# Reshaping a nanobody's interface with a HigA antidote protein

The target is a HigA-family addiction module antidote protein from Dyella telluris.

Target sequence: MMLLSIHPQLRIDDDVPLRAPATVLQLDHMIPEALTVAQLARRSGIPAWHLHRLLTGQPLYAEEAFRLAAALHTSPLYWLMLQARHDLEKFRRESMPGGLGVHST

Starting nanobody: QVQLVESGGGLVQAGGSLRLSCAASGFISPLSYLAWYRQAPGKEREWVAAILIKNGITRYADSVKGRFTISRDNAKNTVYLQMNSLKPEDTAVYYCNVHVLTSKYGNENYWGQGTQVTVSA

Predicted structure:
Amino acid sequence: MMLLSIHPQLRIDDDVPLRAPATVLQLDHMIPEALTVAQLARRSGIPAWHLHRLLTGQPLYAEEAFRLAAALHTSPLYWLMLQARHDLEKFRRESMPGGLGVHST
Amino acid sequence: QVQLVESGGGLVQAGGSLRLSCAASGFISPLSYLAWYRQAPGKEREWVAAILIKNGITRYADSVKGRFTISRDNAKNTVYLQMNSLKPEDTAVYYCNVHVLTSKYGNENYWGQGTQVTVSA
């Protein structure tokens, strides 16, 4: 079995705050451009009902990541990394209440 | 009926402070966010600040970071914009905008009528 090493820049940094993809979508993209859900649906091709579900916390996947990337001028990896980091932090928080070692938050 | 009422605008000298408020009433659905935008004469409307109601996270346009603070009074359904160190380029009509995620009623964004802020040199 070949051992795979993870590039150091791909590690999850415990000191970096994490934000949900829906929070980033609203605060860093939609609000600054005054984009409504209807306008983003037209620009991205994601149906409005699906955008509403993303904004309430439904996970996003590759198709939404590509469509948001095109509409908002990001890379698709940007959205997928936000989702992945959010999911890992949520698992850590919910599965290890009080943290491990010297920090509990 | 749904209403958004901005207040707190006025005339102030450069370096001064103003506090804007936006009172939201008549909304059946929970608010998702409230944002402040401004529009100076002859310019396009620009975003100023926002707050997510659920978690209280805030964001600011680069032009106002460190000078403006958005806050919420949970008991009164009112959001404030504290504007310090005001500059003549902050002169504009300031609008509040609220968003609701439940689109049952067909309109997800609501705008106030605006309040004038004038900063003299």

The site is largely helical. The binder's CDR2 lies against target T23, Q26, L27 and D28, its Y33, Y37, W47 and A50 gather around target I31, and its CDR3 reaches target T36, V37, H52 and L55. Numbering runs sequentially along each chain, without an antibody scheme.

Every structure and binding effect here is computed, not measured. Each step modifies the template, meaning the best design so far.

## Step 1: R59Y

In CDR2, R59 rests on target L27 and forms a salt bridge with D28, close to the like-charged R19. Swap in R59Y and the nanobody ends up a far weaker binder in the prediction. No reliable pose emerges, so a poorly fitting ring is only a possible cause. The template stays.

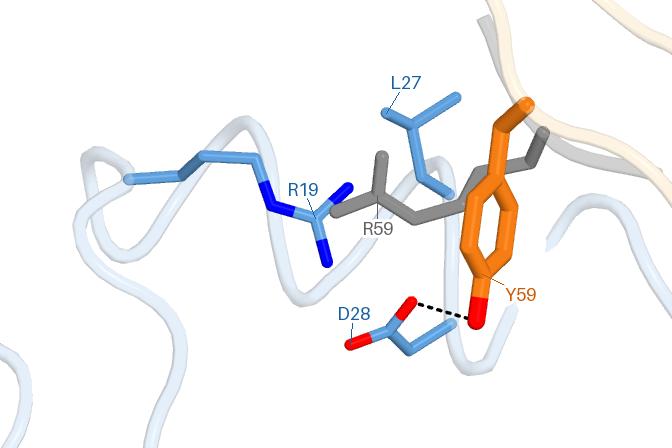
R59Y near target R19, L27 and D28, with the old side chain gray, the new one orange and target residues blue. The close-ups each come from a single predicted structure, whose polar contacts are dashed; some don't hold up in repeat predictions, and the text doesn't count them.

## Step 2: E108V

E108 in CDR3 leans against target V37. With E108V, the binder is expected to bind much less tightly, and the change is dropped. The pose is too uncertain to show why, but a hydrophobic neighbor does not guarantee that a hydrophobic replacement will suit.

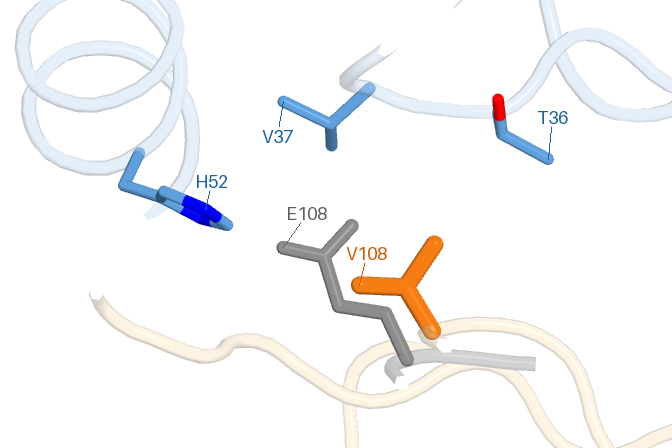
E108V beside target T36, V37 and H52.

## Step 3: L52I/R59L/S103Y

L52 in CDR2 touches target T23, Q26 and L27, R59 pairs with target D28, and S103 in CDR3 grazes target H52. The L52I/R59L/S103Y mutant looks like a large step backward in predicted binding and is discarded. It has no dependable pose, and no single change can be blamed.

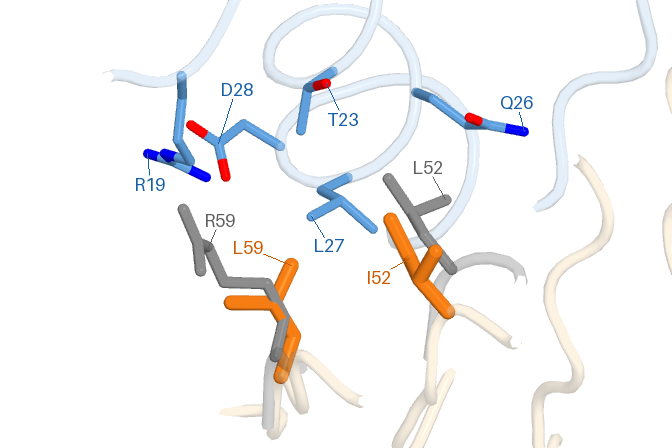
L52I and R59L among target R19, T23, Q26, L27 and D28.

## Step 4: L52K/S103N/E108L

L52 lies along target T23, Q26 and L27, S103 skims target H52, and E108 meets target V37. The thing to know about L52K/S103N/E108L is that it greatly weakens the modelled interaction, so the template stands. Burying lysine against target L27 could be costly, but three changes and an unresolved pose leave that a guess.

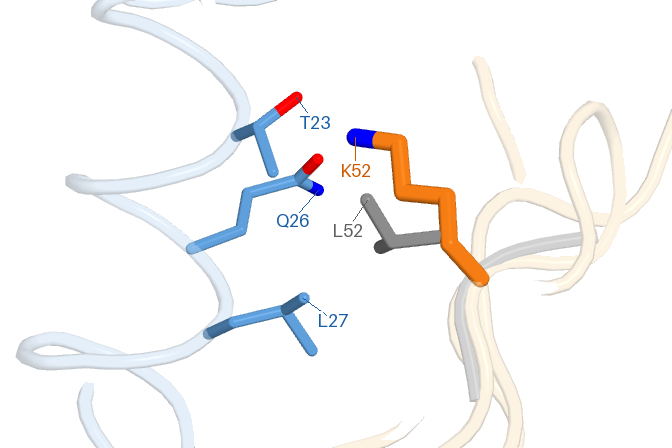
L52K, laid onto the earlier design's pose, near target T23, Q26 and L27.

## Step 5: N107D

N107 in CDR3 has no lasting contact with the target. Set against the template, the N107D variant is predicted to bind better, and it becomes the new template.

D107 settles against target T36 and V37 and hydrogen bonds to the V37 backbone. A carboxylate is a good acceptor for a backbone NH, which probably anchors the loop. Elsewhere, binder N55 gains a hydrogen bond to target T23, while binder L101 loses its backbone bond to target H52.

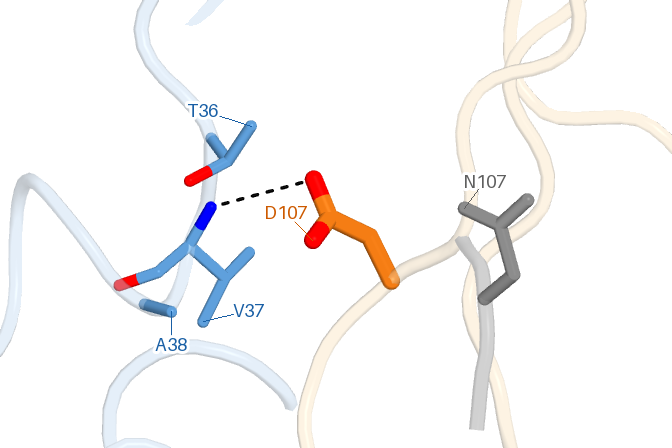
N107D by target T36, V37 and A38, with the old binder laid onto the new pose.

## Step 6: D107E

D107 touches target T36 and V37 with a short acidic side chain. After D107E, predicted binding improves, and the change is carried forward.

E107 keeps those contacts and hydrogen bonds to the backbone of both V37 and A38. The extra methylene likely lets the same charge reach a better position. Binder Y105 also comes to rest on target W49, H52 and R53.

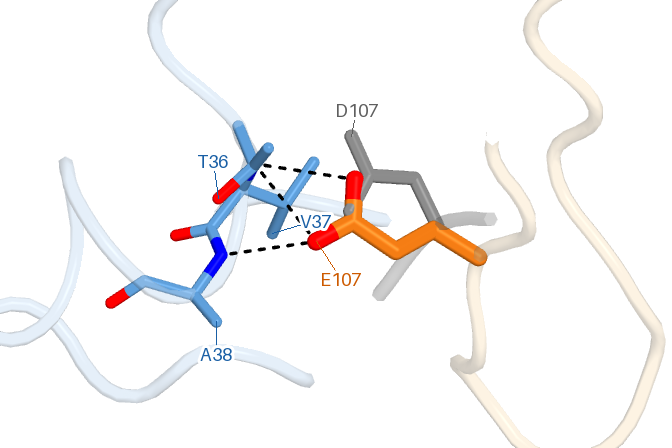
D107E with target T36, V37 and A38.

## Step 7: L52I

L52 spans target T23, Q26 and L27. Swap in L52I and the modelled binder ends up binding much like the template, which is retained. I52 loses T23 but keeps Q26 and L27, suggesting that either isomer covers this patch adequately.

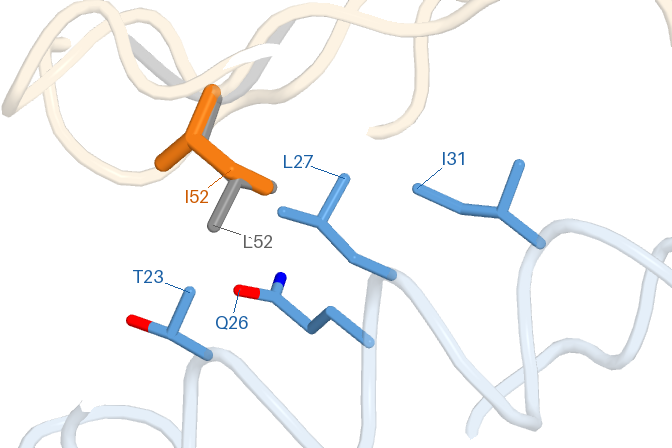
L52I against target T23, Q26, L27 and I31.

## Step 8: I57D

I57 in CDR2 makes a hydrophobic contact with target L27. With I57D, the binder is expected to bind about as tightly, so the template is unchanged.

D57 instead touches target T23 and forms a salt bridge with target R19. The backbone of binder T58 also bonds to R19, while binder R59 loses its close approach to that positive charge and bonds to the target L27 backbone. These gains may only offset the lost hydrophobic contact and the cost of stripping water from aspartate.

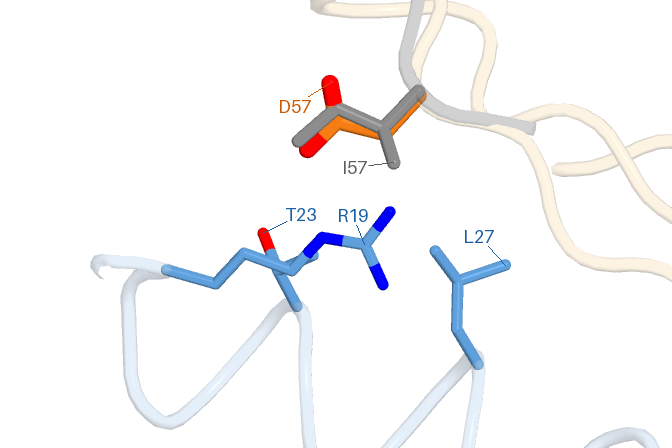
I57D near target R19, T23 and L27.

## Step 9: A50I

The small A50 in CDR2 sits against target I31. The A50I mutant looks like a major setback in computed binding and is set aside.

I50 still touches I31, but framework Y37 loses its hydrogen bond to the I31 backbone and its contact with target A34, and framework W47 parts from target P32. The extra bulk probably wedges the surfaces apart.

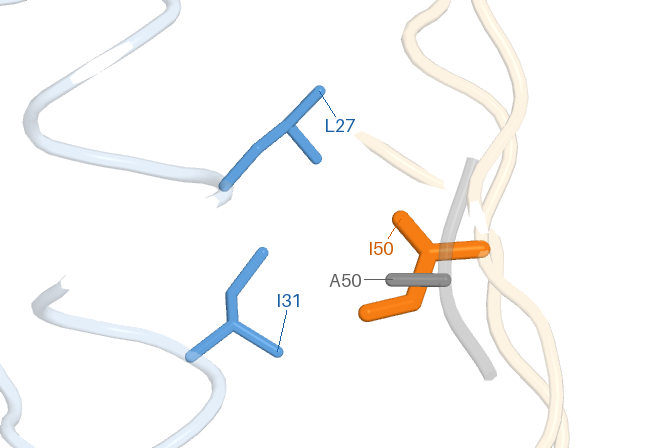
A50I beside target L27 and I31.

## Step 10: L52I/K54S/I57D

In CDR2, L52 covers target T23, Q26 and L27, K54 brushes target T56, and I57 rests on target L27. Together, L52I/K54S/I57D is predicted to strengthen the interaction, and all three changes enter the template.

I52 holds Q26 and L27, S54 has no stable contact, and D57 lies against target R19 and T23, recreating the polar network of step 8. Since L52I and I57D are each neutral alone, the gain may come from K54S or from the combination. The contacts do not settle which.

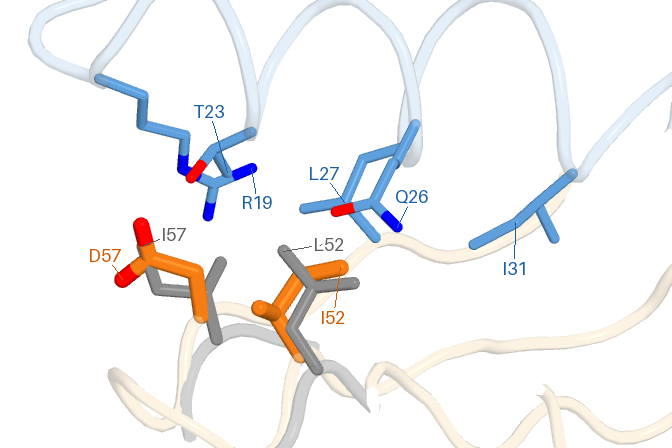
L52I and I57D among target R19, T23, Q26, L27 and I31.

## Step 11: R59H

R59 now lies on target L27 and D28, bonding to the backbone of the first and pairing with the charge of the second. Compared with the template, the R59H variant is predicted to bind worse and is not kept.

H59 touches L27 and hydrogen bonds to D28. Binder L31 picks up target T56, but binder S32 loses its bond to target Q26. A rigid ring may shift the fit, as tyrosine might also do.

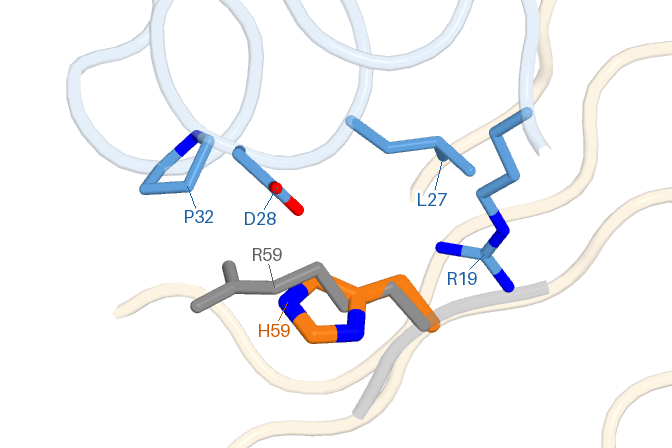
R59H near target R19, L27, D28 and P32.

## Step 12: Y105G

Y105 in CDR3 lies across target W49, H52 and R53. After Y105G, predicted binding remains comparable, and the template keeps tyrosine. G105 scarcely reaches H52, so the ring's contacts apparently contribute little on balance.

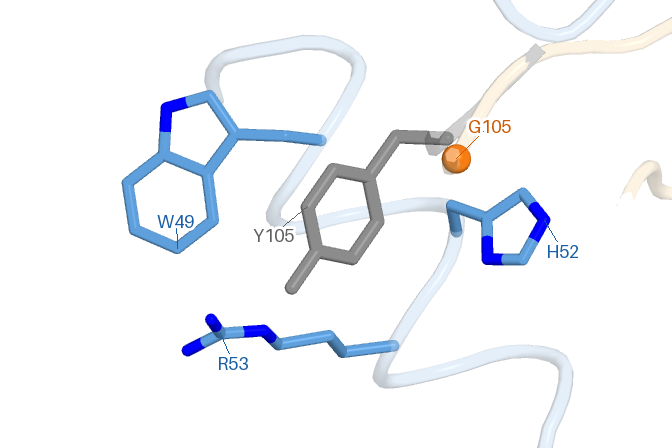
Y105G with target W49, H52 and R53.

## Step 13: R59S

R59 engages the target L27 backbone and the D28 carboxylate. Swap in R59S and the binder ends up level with the template in predicted affinity, so arginine stays.

S59 retains only the contact with L27. The salt bridge thus seems dispensable in this template, and the trouble with histidine and tyrosine more likely lies in their shape.

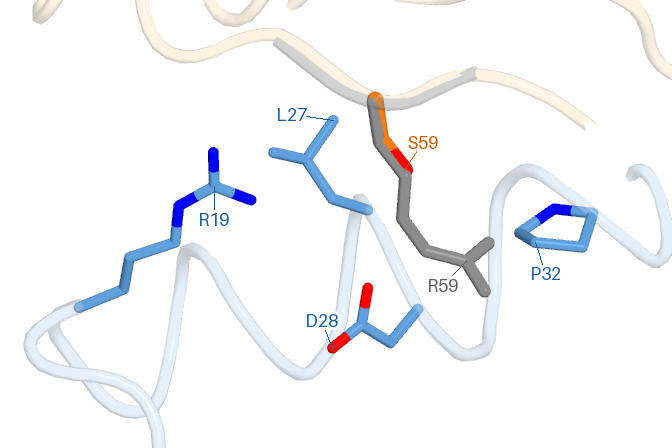
R59S near target R19, L27, D28 and P32.

## Step 14: I52V/D57T/Y105H

I52 contacts target Q26 and L27, D57 pairs with target R19, and Y105 covers target W49, H52 and R53. With I52V/D57T/Y105H, the binder is expected to bind far less tightly, and the template holds.

H105 keeps tyrosine's partners, but V52 and T57 touch only L27. Binder S32, N55 and R59 lose hydrogen bonds, and R59 again sits near target R19. The damage seems centered on CDR2, though no change is isolated.

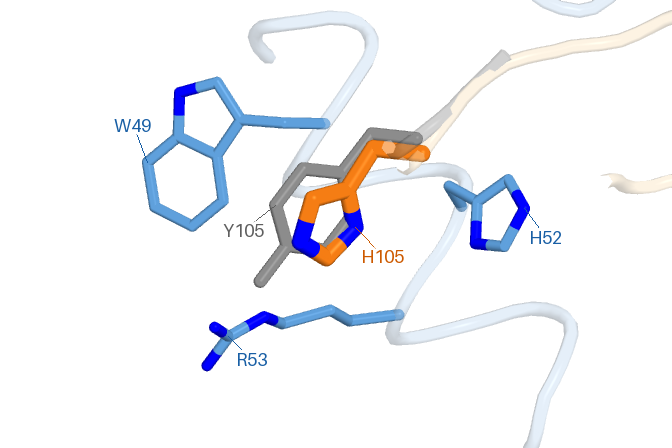
Y105H against target W49, H52 and R53.

## Step 15: I52F/R59L/L101G

I52 and R59 both touch target L27, while L101 in CDR3 rests on target H52 and L55. The I52F/R59L/L101G mutant looks like a steep decline in predicted binding and is left behind. With no trustworthy pose, crowding in CDR2 and lost packing in CDR3 remain conjectures.

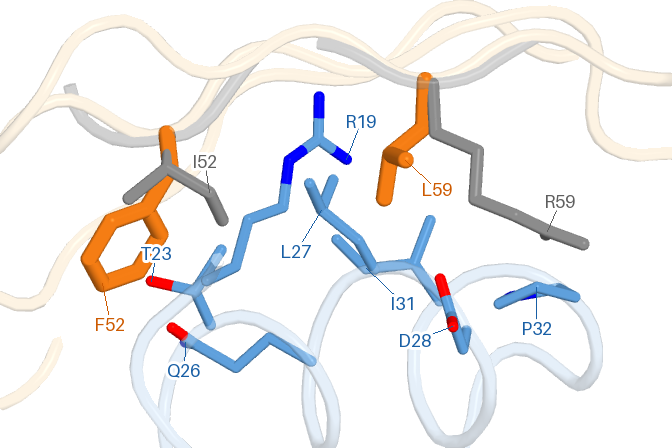
R59L and I52F, laid onto the earlier design's pose, among target R19, T23, Q26, L27, D28, I31 and P32.

## Step 16: Y105D

Y105 presents its ring to target W49, H52 and R53. Y105D leaves the computed strength of the interaction essentially alone and is not adopted. D105 still touches W49 and H52 and forms a salt bridge with R53, an apparently even trade at a tolerant position.

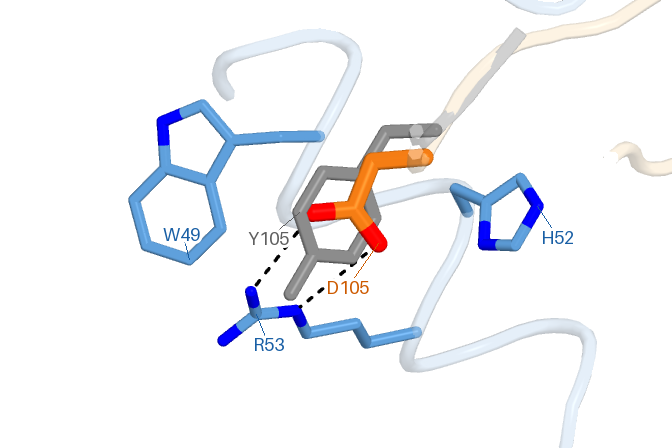
Y105D beside target W49, H52 and R53.

## The resulting design

The best design is the template from step 10, carrying L52I/K54S/I57D/N107E. It is predicted to bind far better than the start, with a confidently modelled interface.

Final sequence: QVQLVESGGGLVQAGGSLRLSCAASGFISPLSYLAWYRQAPGKEREWVAAIIISNGDTRYADSVKGRFTISRDNAKNTVYLQMNSLKPEDTAVYYCNVHVLTSKYGEENYWGQGTQVTVSA

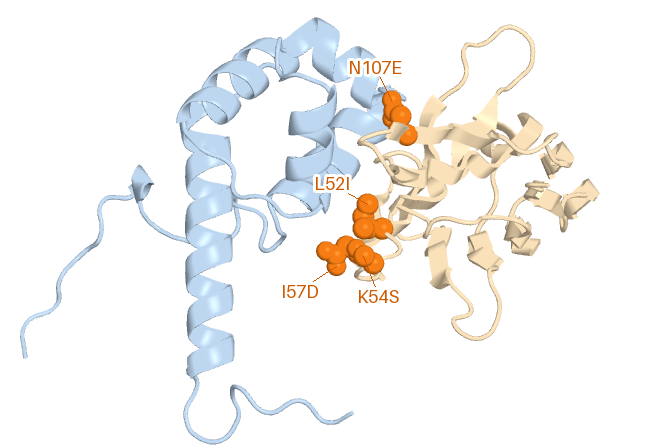
The final complex, with the target pale blue, the binder pale orange and side chains that differ from the start as orange spheres.

## What this target wants

The predictions favor an acidic residue at binder position 107, glutamate over aspartate, to meet the backbone of target V37 and A38. Around target I31, they favor a small residue at 50, leaving room for the binder's aromatic Y33, Y37 and W47.

In CDR2, the preferred set is I52, S54 and D57 together, placing a medium aliphatic side chain on target L27 and an acid by target R19. Position 59 accepts arginine or serine. In CDR3, L101 rests on target H52 and L55, the backbones of binder T102 and G106 bond to H52, and position 105 accepts tyrosine, glycine or aspartate.

The predictions argue against extra bulk at 50, tyrosine or histidine at 59, and valine at 108. Lysine, phenylalanine or valine at 52 and leucine at 59 fare poorly too, but appear only alongside other changes, so their individual effects are unknown.